Side-chain swaps in a nanobody against a Streptomyces galactose oxidase early set domain

The surface covered by the nanobody was a largely hydrophobic patch of strands, bordered by loops, a short arginine-bearing stretch and the N-terminus. It belonged to a galactose oxidase early set domain-containing protein from an unclassified Streptomyces, possibly just one domain of it. All structures and binding effects here were computed rather than measured.

Target sequence: MSGVPRAAQRYASTFQVATTTPGRVSKAVLVAPITSTHSVDTSQRRLELPIASRSGNNLVLRTPQSAKDAPPGFYMVFLLDDKGVPSTAQWVQLSPGA

Starting nanobody: QVQLQESGGGLVQAGGSLRLSCAASGSISYVLLMGWYRQAPGKQRELLASIAIGGQTLYADSVKDRFTISRDNAKNTVYLQINSLKPEDTAVYYCNSHIIDTGRRMGDYWGQGTQVTVSS

Numbering runs sequentially along each chain, not by an antibody scheme. Each trial was made in, and compared with, the best design so far, called the parent sequence. Swapped residues always belong to the binder, and the residues they touch to the target.

Trial 1. H98M replaced a CDR3 histidine lying against target Val31 and Arg46. With it, the binder likely ranked alongside the parent sequence, which was kept. Methionine retained Val31 and traded Arg46 for Arg45. Three hydrogen bonds appeared elsewhere and three vanished, perhaps cancelling out.

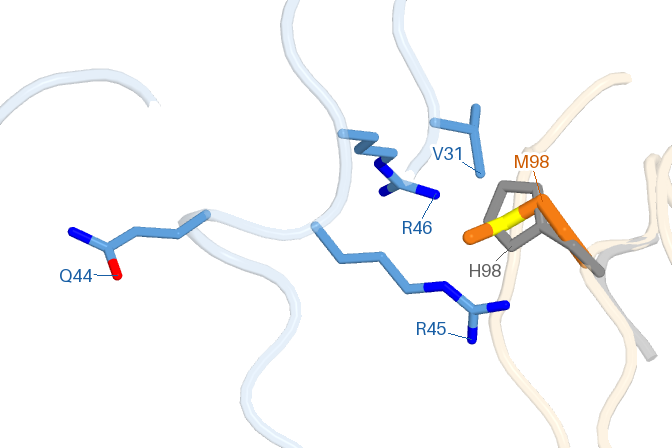
H98M near target Val31, Arg45 and Arg46, with the old side chain gray, the new one orange and target residues blue. These views use one predicted model apiece and draw its polar contacts as dashes; some don't hold up in repeat predictions, and the text doesn't count them.

Trial 2. L58I+M106L changed a CDR2 leucine touching target Met1, Phe74 and Trp91, and a CDR3 methionine touching Arg46. The pair hurt predicted binding and was dropped. Ile58 exchanged Phe74 for Val4, while Leu106 kept Arg46. Altered branching may have loosened the fit, but neither swap could be blamed individually.

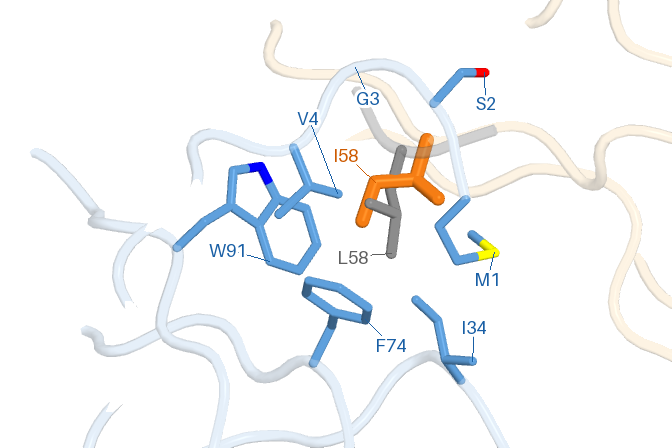
L58I near target Met1, Val4, Phe74 and Trp91.

Trial 3. A52R+Q56R altered two CDR2 residues resting on target Met76, the glutamine also hydrogen-bonding to Thr88. Predicted affinity came out far behind that of the parent sequence. No reliable complex emerged, so new contacts were unknown. Two long, charged side chains plausibly suited this nonpolar spot poorly.

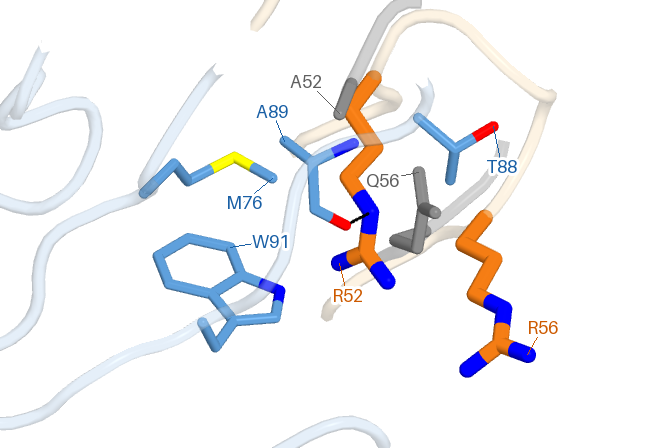
A52R+Q56R near target Met76, Thr88, Ala89 and Trp91.

Trial 4. A52N changed only the alanine beside target Met76. With this swap, the binder likely ranked below the parent sequence, and its placement was uncertain. Asparagine is larger and more polar than alanine, so the position may have lacked room or hydrogen-bond partners.

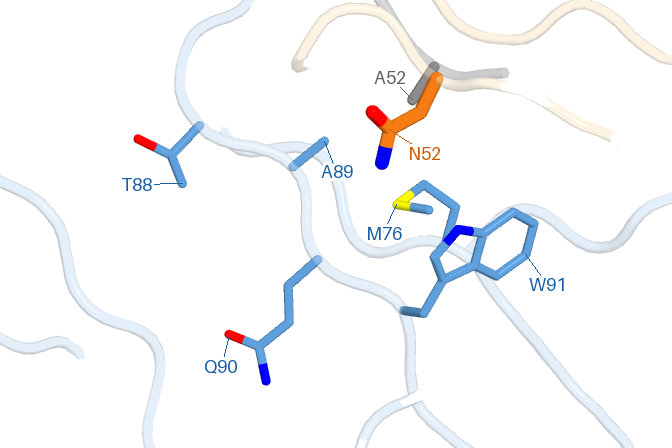
A52N near target Met76, Thr88 and Trp91.

Trial 5. L58I was tried alone, at the leucine touching target Met1, Phe74 and Trp91. It neither helped nor hurt computed binding and was not kept. Isoleucine lost Phe74 but held the other two, which apparently sufficed. That pointed to M106L, or the combination, as the cost in trial 2.

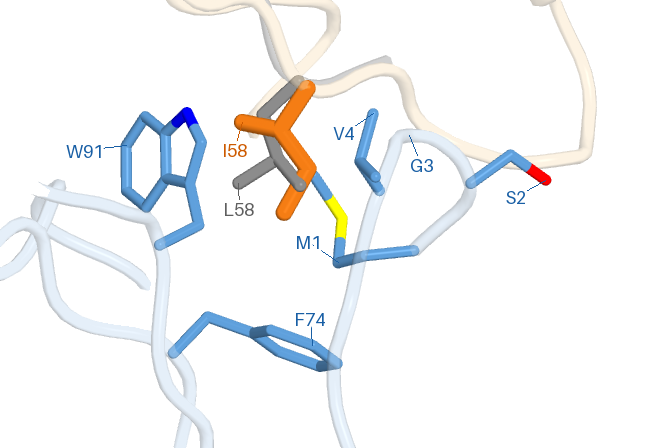
L58I near target Met1, Phe74 and Trp91.

Trial 6. R104E reversed the charge of a CDR3 residue lying against target Lys83. Expected affinity came out even, so the parent sequence stood. Glutamate only grazed the lysine and formed no salt bridge, suggesting that charge mattered little here.

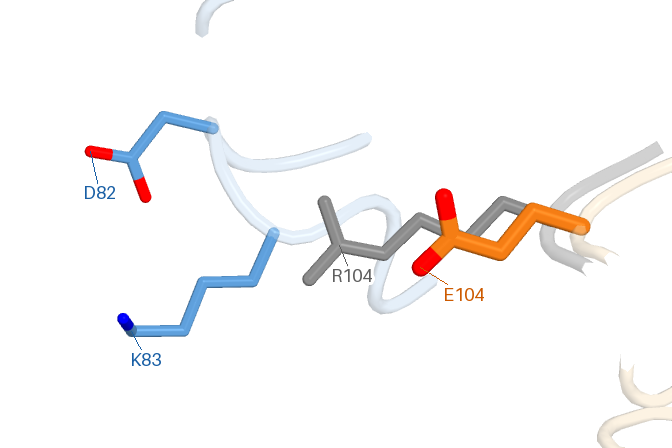
R104E near target Asp82 and Lys83.

Trial 7. S50H enlarged a CDR2 serine that touched target Trp91. The variant likely ranked level with the parent sequence and was set aside. Histidine met Pro33 instead, apparently exchanging one ring contact for another of similar value.

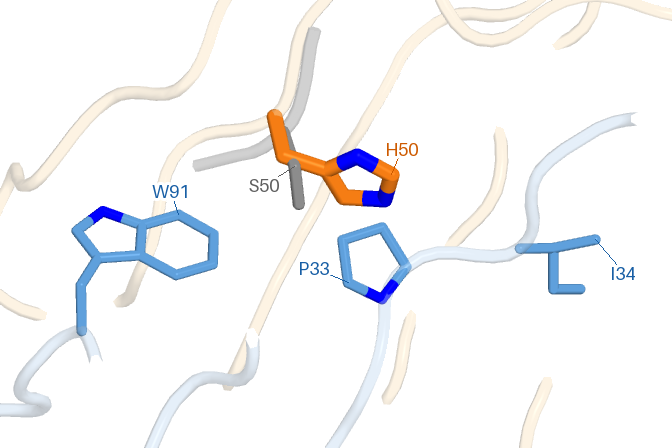
S50H near target Pro33, Ile34 and Trp91.

Trial 8. V31P replaced the binder's own Val31, a CDR1 residue without steady target contact. The swap helped predicted binding and entered the parent sequence. Proline made no steady contact either, and some contacts with target Met1 and Ser2 disappeared, so contacts did not explain the gain. Proline restricts the backbone and may have steadied the loop carrying binder Leu32 and Leu33.

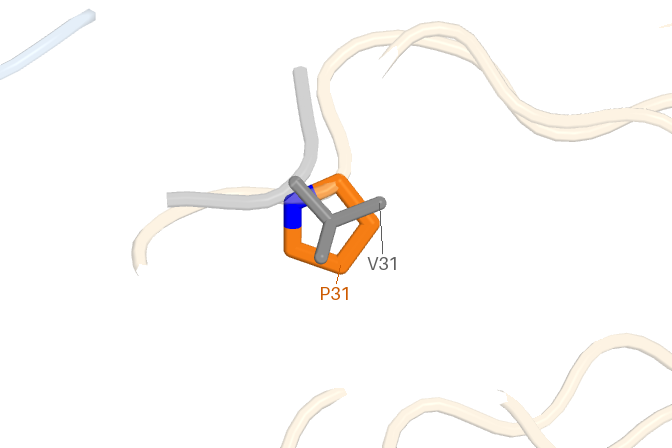
V31P, with no target residue near enough to draw.

Trial 9. I100Y+R104Y changed two CDR3 residues, one skimming target Gly84 and the other resting on Lys83. Modelled affinity came out ahead, and both swaps were carried forward. Tyr100 touched Gly84 and Pro86 and hydrogen-bonded to the Gly84 backbone, while Tyr104 covered Leu80 and Gly84. Contacts with target Met1 and Ser2 also returned. Flat rings plausibly suited the exposed backbone around a glycine, though the credit belonged to the pair.

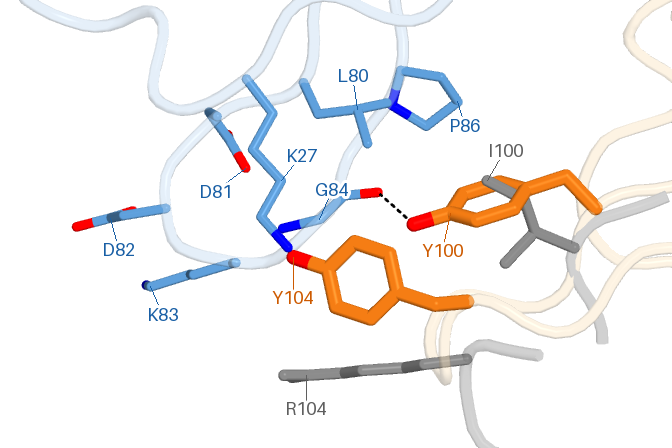
I100Y+R104Y near target Leu80, Lys83, Gly84 and Pro86.

Trial 10. L58I+H98M combined swaps at the leucine on target Met1, Phe74 and Trp91 and the histidine on Val31. With both, the binder likely ranked far below the parent sequence. Ile58 again lost Phe74, Met98 added Arg45, and binder Tyr100 lost its hydrogen bond. Swaps tolerated separately in the starting design thus seemed costly together in this background.

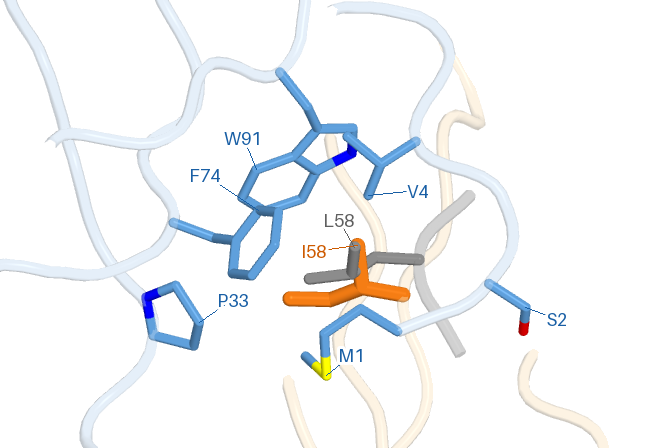
L58I near target Met1, Phe74 and Trp91.

Trial 11. M106L was tried alone, at a methionine now touching target Val31 and Arg46. It hurt computed binding and was discarded. Leucine kept both contacts, but binder Tyr100 lost its hydrogen bond and binder Asp108 its salt bridge to target Arg45. The shorter, branched side chain may have shifted CDR3, consistent with trial 2.

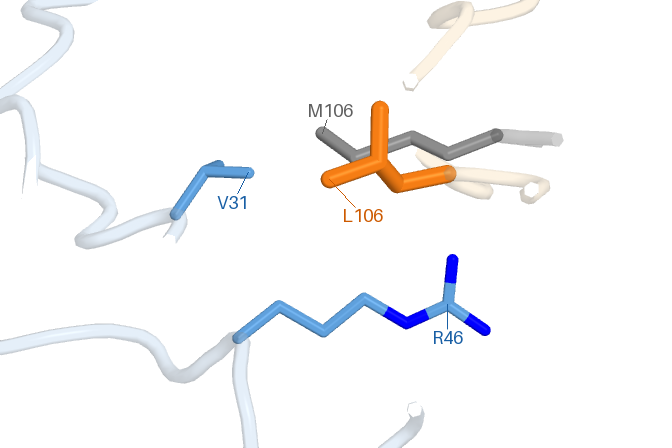
M106L near target Val31 and Arg46.

Trial 12. H98M was revisited alone, at the histidine against target Val31. Predicted affinity came out behind that of the parent sequence. Methionine reached Val31, Thr42 and Arg45, yet binder Leu33 lost target Met76, and binder Gln56 and Tyr100 each lost a hydrogen bond. Given the tie in trial 1, the cost probably depended on the swaps adopted since.

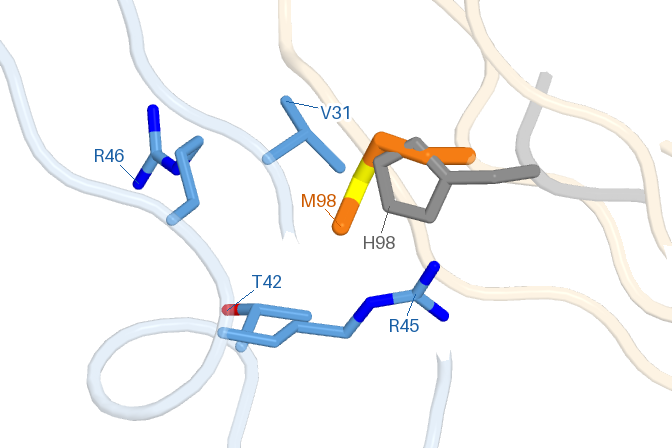
H98M near target Val31, Thr42, Arg45 and Arg46.

Trial 13. A52N+I99R changed the alanine on target Met76 and a CDR3 isoleucine with no consistent target contact. The variant likely ranked far below the parent sequence, and its pose could not be trusted. A52N had already been unfavorable alone, but the arginine's share was unknown.

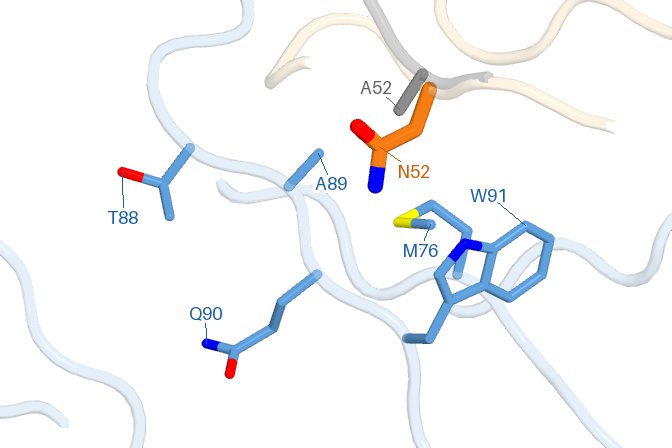
A52N near target Met76, Thr88 and Trp91.

Trial 14. L33F replaced a CDR1 leucine nestled among target Val31, Pro33, Met76, Phe78 and Trp91. It sharply hurt predicted binding, leaving no dependable complex. Phenylalanine is also hydrophobic, so the likely trouble was shape: a rigid ring in a space that fitted leucine.

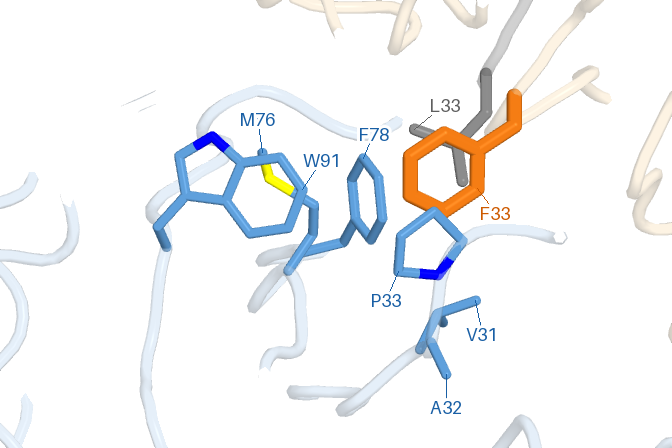
L33F near target Val31, Pro33, Met76, Phe78 and Trp91.

Trial 15. Y104W enlarged the CDR3 ring lying on target Leu80 and Gly84. Expected affinity came out even, and tyrosine stayed. Tryptophan rested on Val29 instead, suggesting that this edge offered a large side chain more than one place to sit.

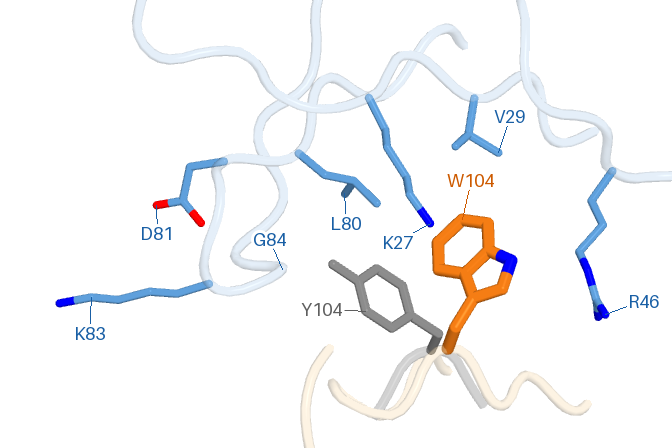
Y104W near target Val29, Leu80 and Gly84.

Trial 16. Y104G removed that same side chain from target Leu80 and Gly84. With it, the binder likely ranked below the parent sequence. Glycine made no lasting contact, and binder Tyr100 lost its hydrogen bond and its contact with target Pro86. Lost packing and a more flexible loop could both have contributed.

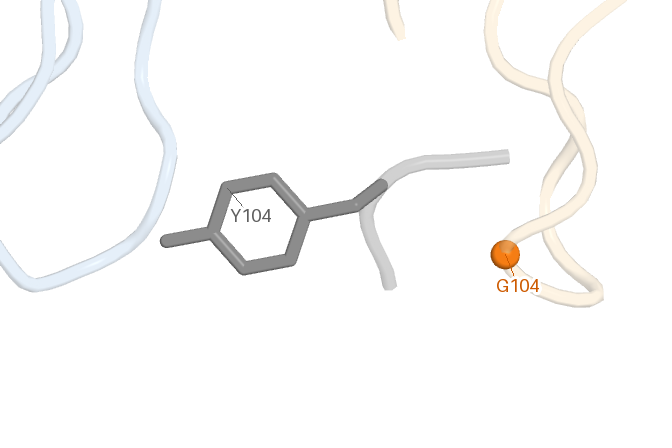
Y104G, with the old binder overlaid on the new pose and no target residue near enough to draw.

Trial 17. T57S removed a methyl group from a CDR2 residue that only brushed target Ser2, Gly3 and Trp91. It helped modelled binding and joined the parent sequence. Serine brushed the same residues, and binder Tyr104 lost target Gly84, so the contacts left the gain unexplained.

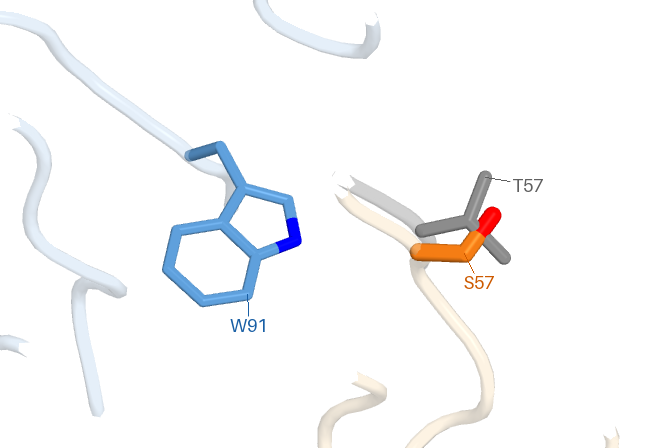
T57S near target Trp91.

Trial 18. L32Y+L33M replaced two CDR1 leucines, the first on target Phe78 and Pro86, the second among Val31, Pro33, Met76, Phe78 and Trp91. Predicted affinity came out far behind, with no credible pose. Either swap, or both, may have spoiled a close hydrophobic fit.

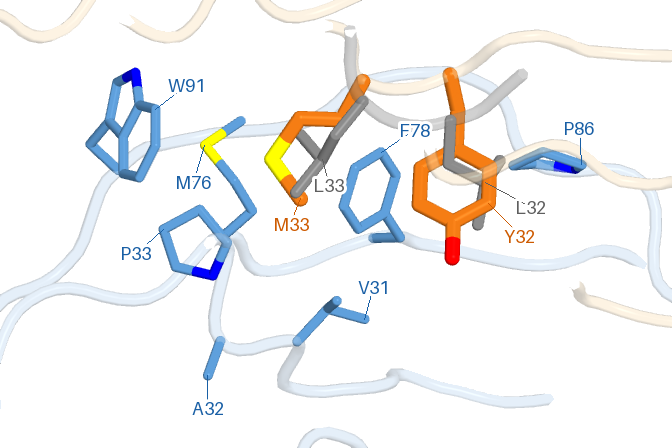
L32Y+L33M near target Pro33, Met76, Phe78, Pro86 and Trp91.

Trial 19. N96D put a charge on a CDR3 residue in faint contact with target Ile34. The variant likely ranked far below the parent sequence. Aspartate formed a salt bridge with Arg45, while binder Asp61 lost a hydrogen bond to target Met1. These changes hardly explained so large a drop; stripping water from a carboxylate may have cost more than the bridge repaid.

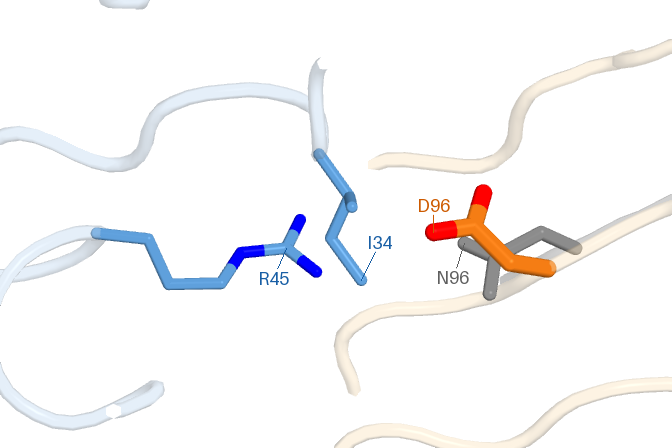
N96D near target Ile34 and Arg45.

The best design overall, from trial 17, carried V31P+T57S+I100Y+R104Y. It was predicted to bind far better than the start, with a confidently modelled interface.

Final nanobody: QVQLQESGGGLVQAGGSLRLSCAASGSISYPLLMGWYRQAPGKQRELLASIAIGGQSLYADSVKDRFTISRDNAKNTVYLQINSLKPEDTAVYYCNSHIYDTGYRMGDYWGQGTQVTVSS

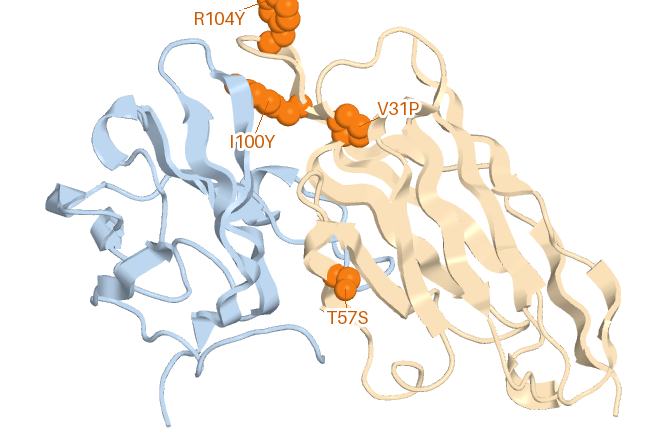
The final complex, with the target pale blue, the binder pale orange and side chains differing from the start as orange spheres.

The predictions favored a closely fitted hydrophobic center: binder Leu32 and Leu33 over target Phe78 and its neighbors, a small Ala52 against Met76, and Leu58 against Phe74 and Trp91. Around it, binder Tyr37 and Trp110 held target Ile34, Gln56 hydrogen-bonded to Thr88, and Tyr59 and Asp61 engaged the N-terminus. In CDR3, they favored His98 and Met106 against target Arg46, with Asp108 pairing with Arg45.

They also favored proline at binder position 31, serine at 57 and aromatic rings at 100 and 104, although neither tyrosine appeared among the final model's main contacts. They weighed against a ring at 33, larger polar residues at 52, leucine at 106, glycine at 104 and aspartate at 96, even with its salt bridge.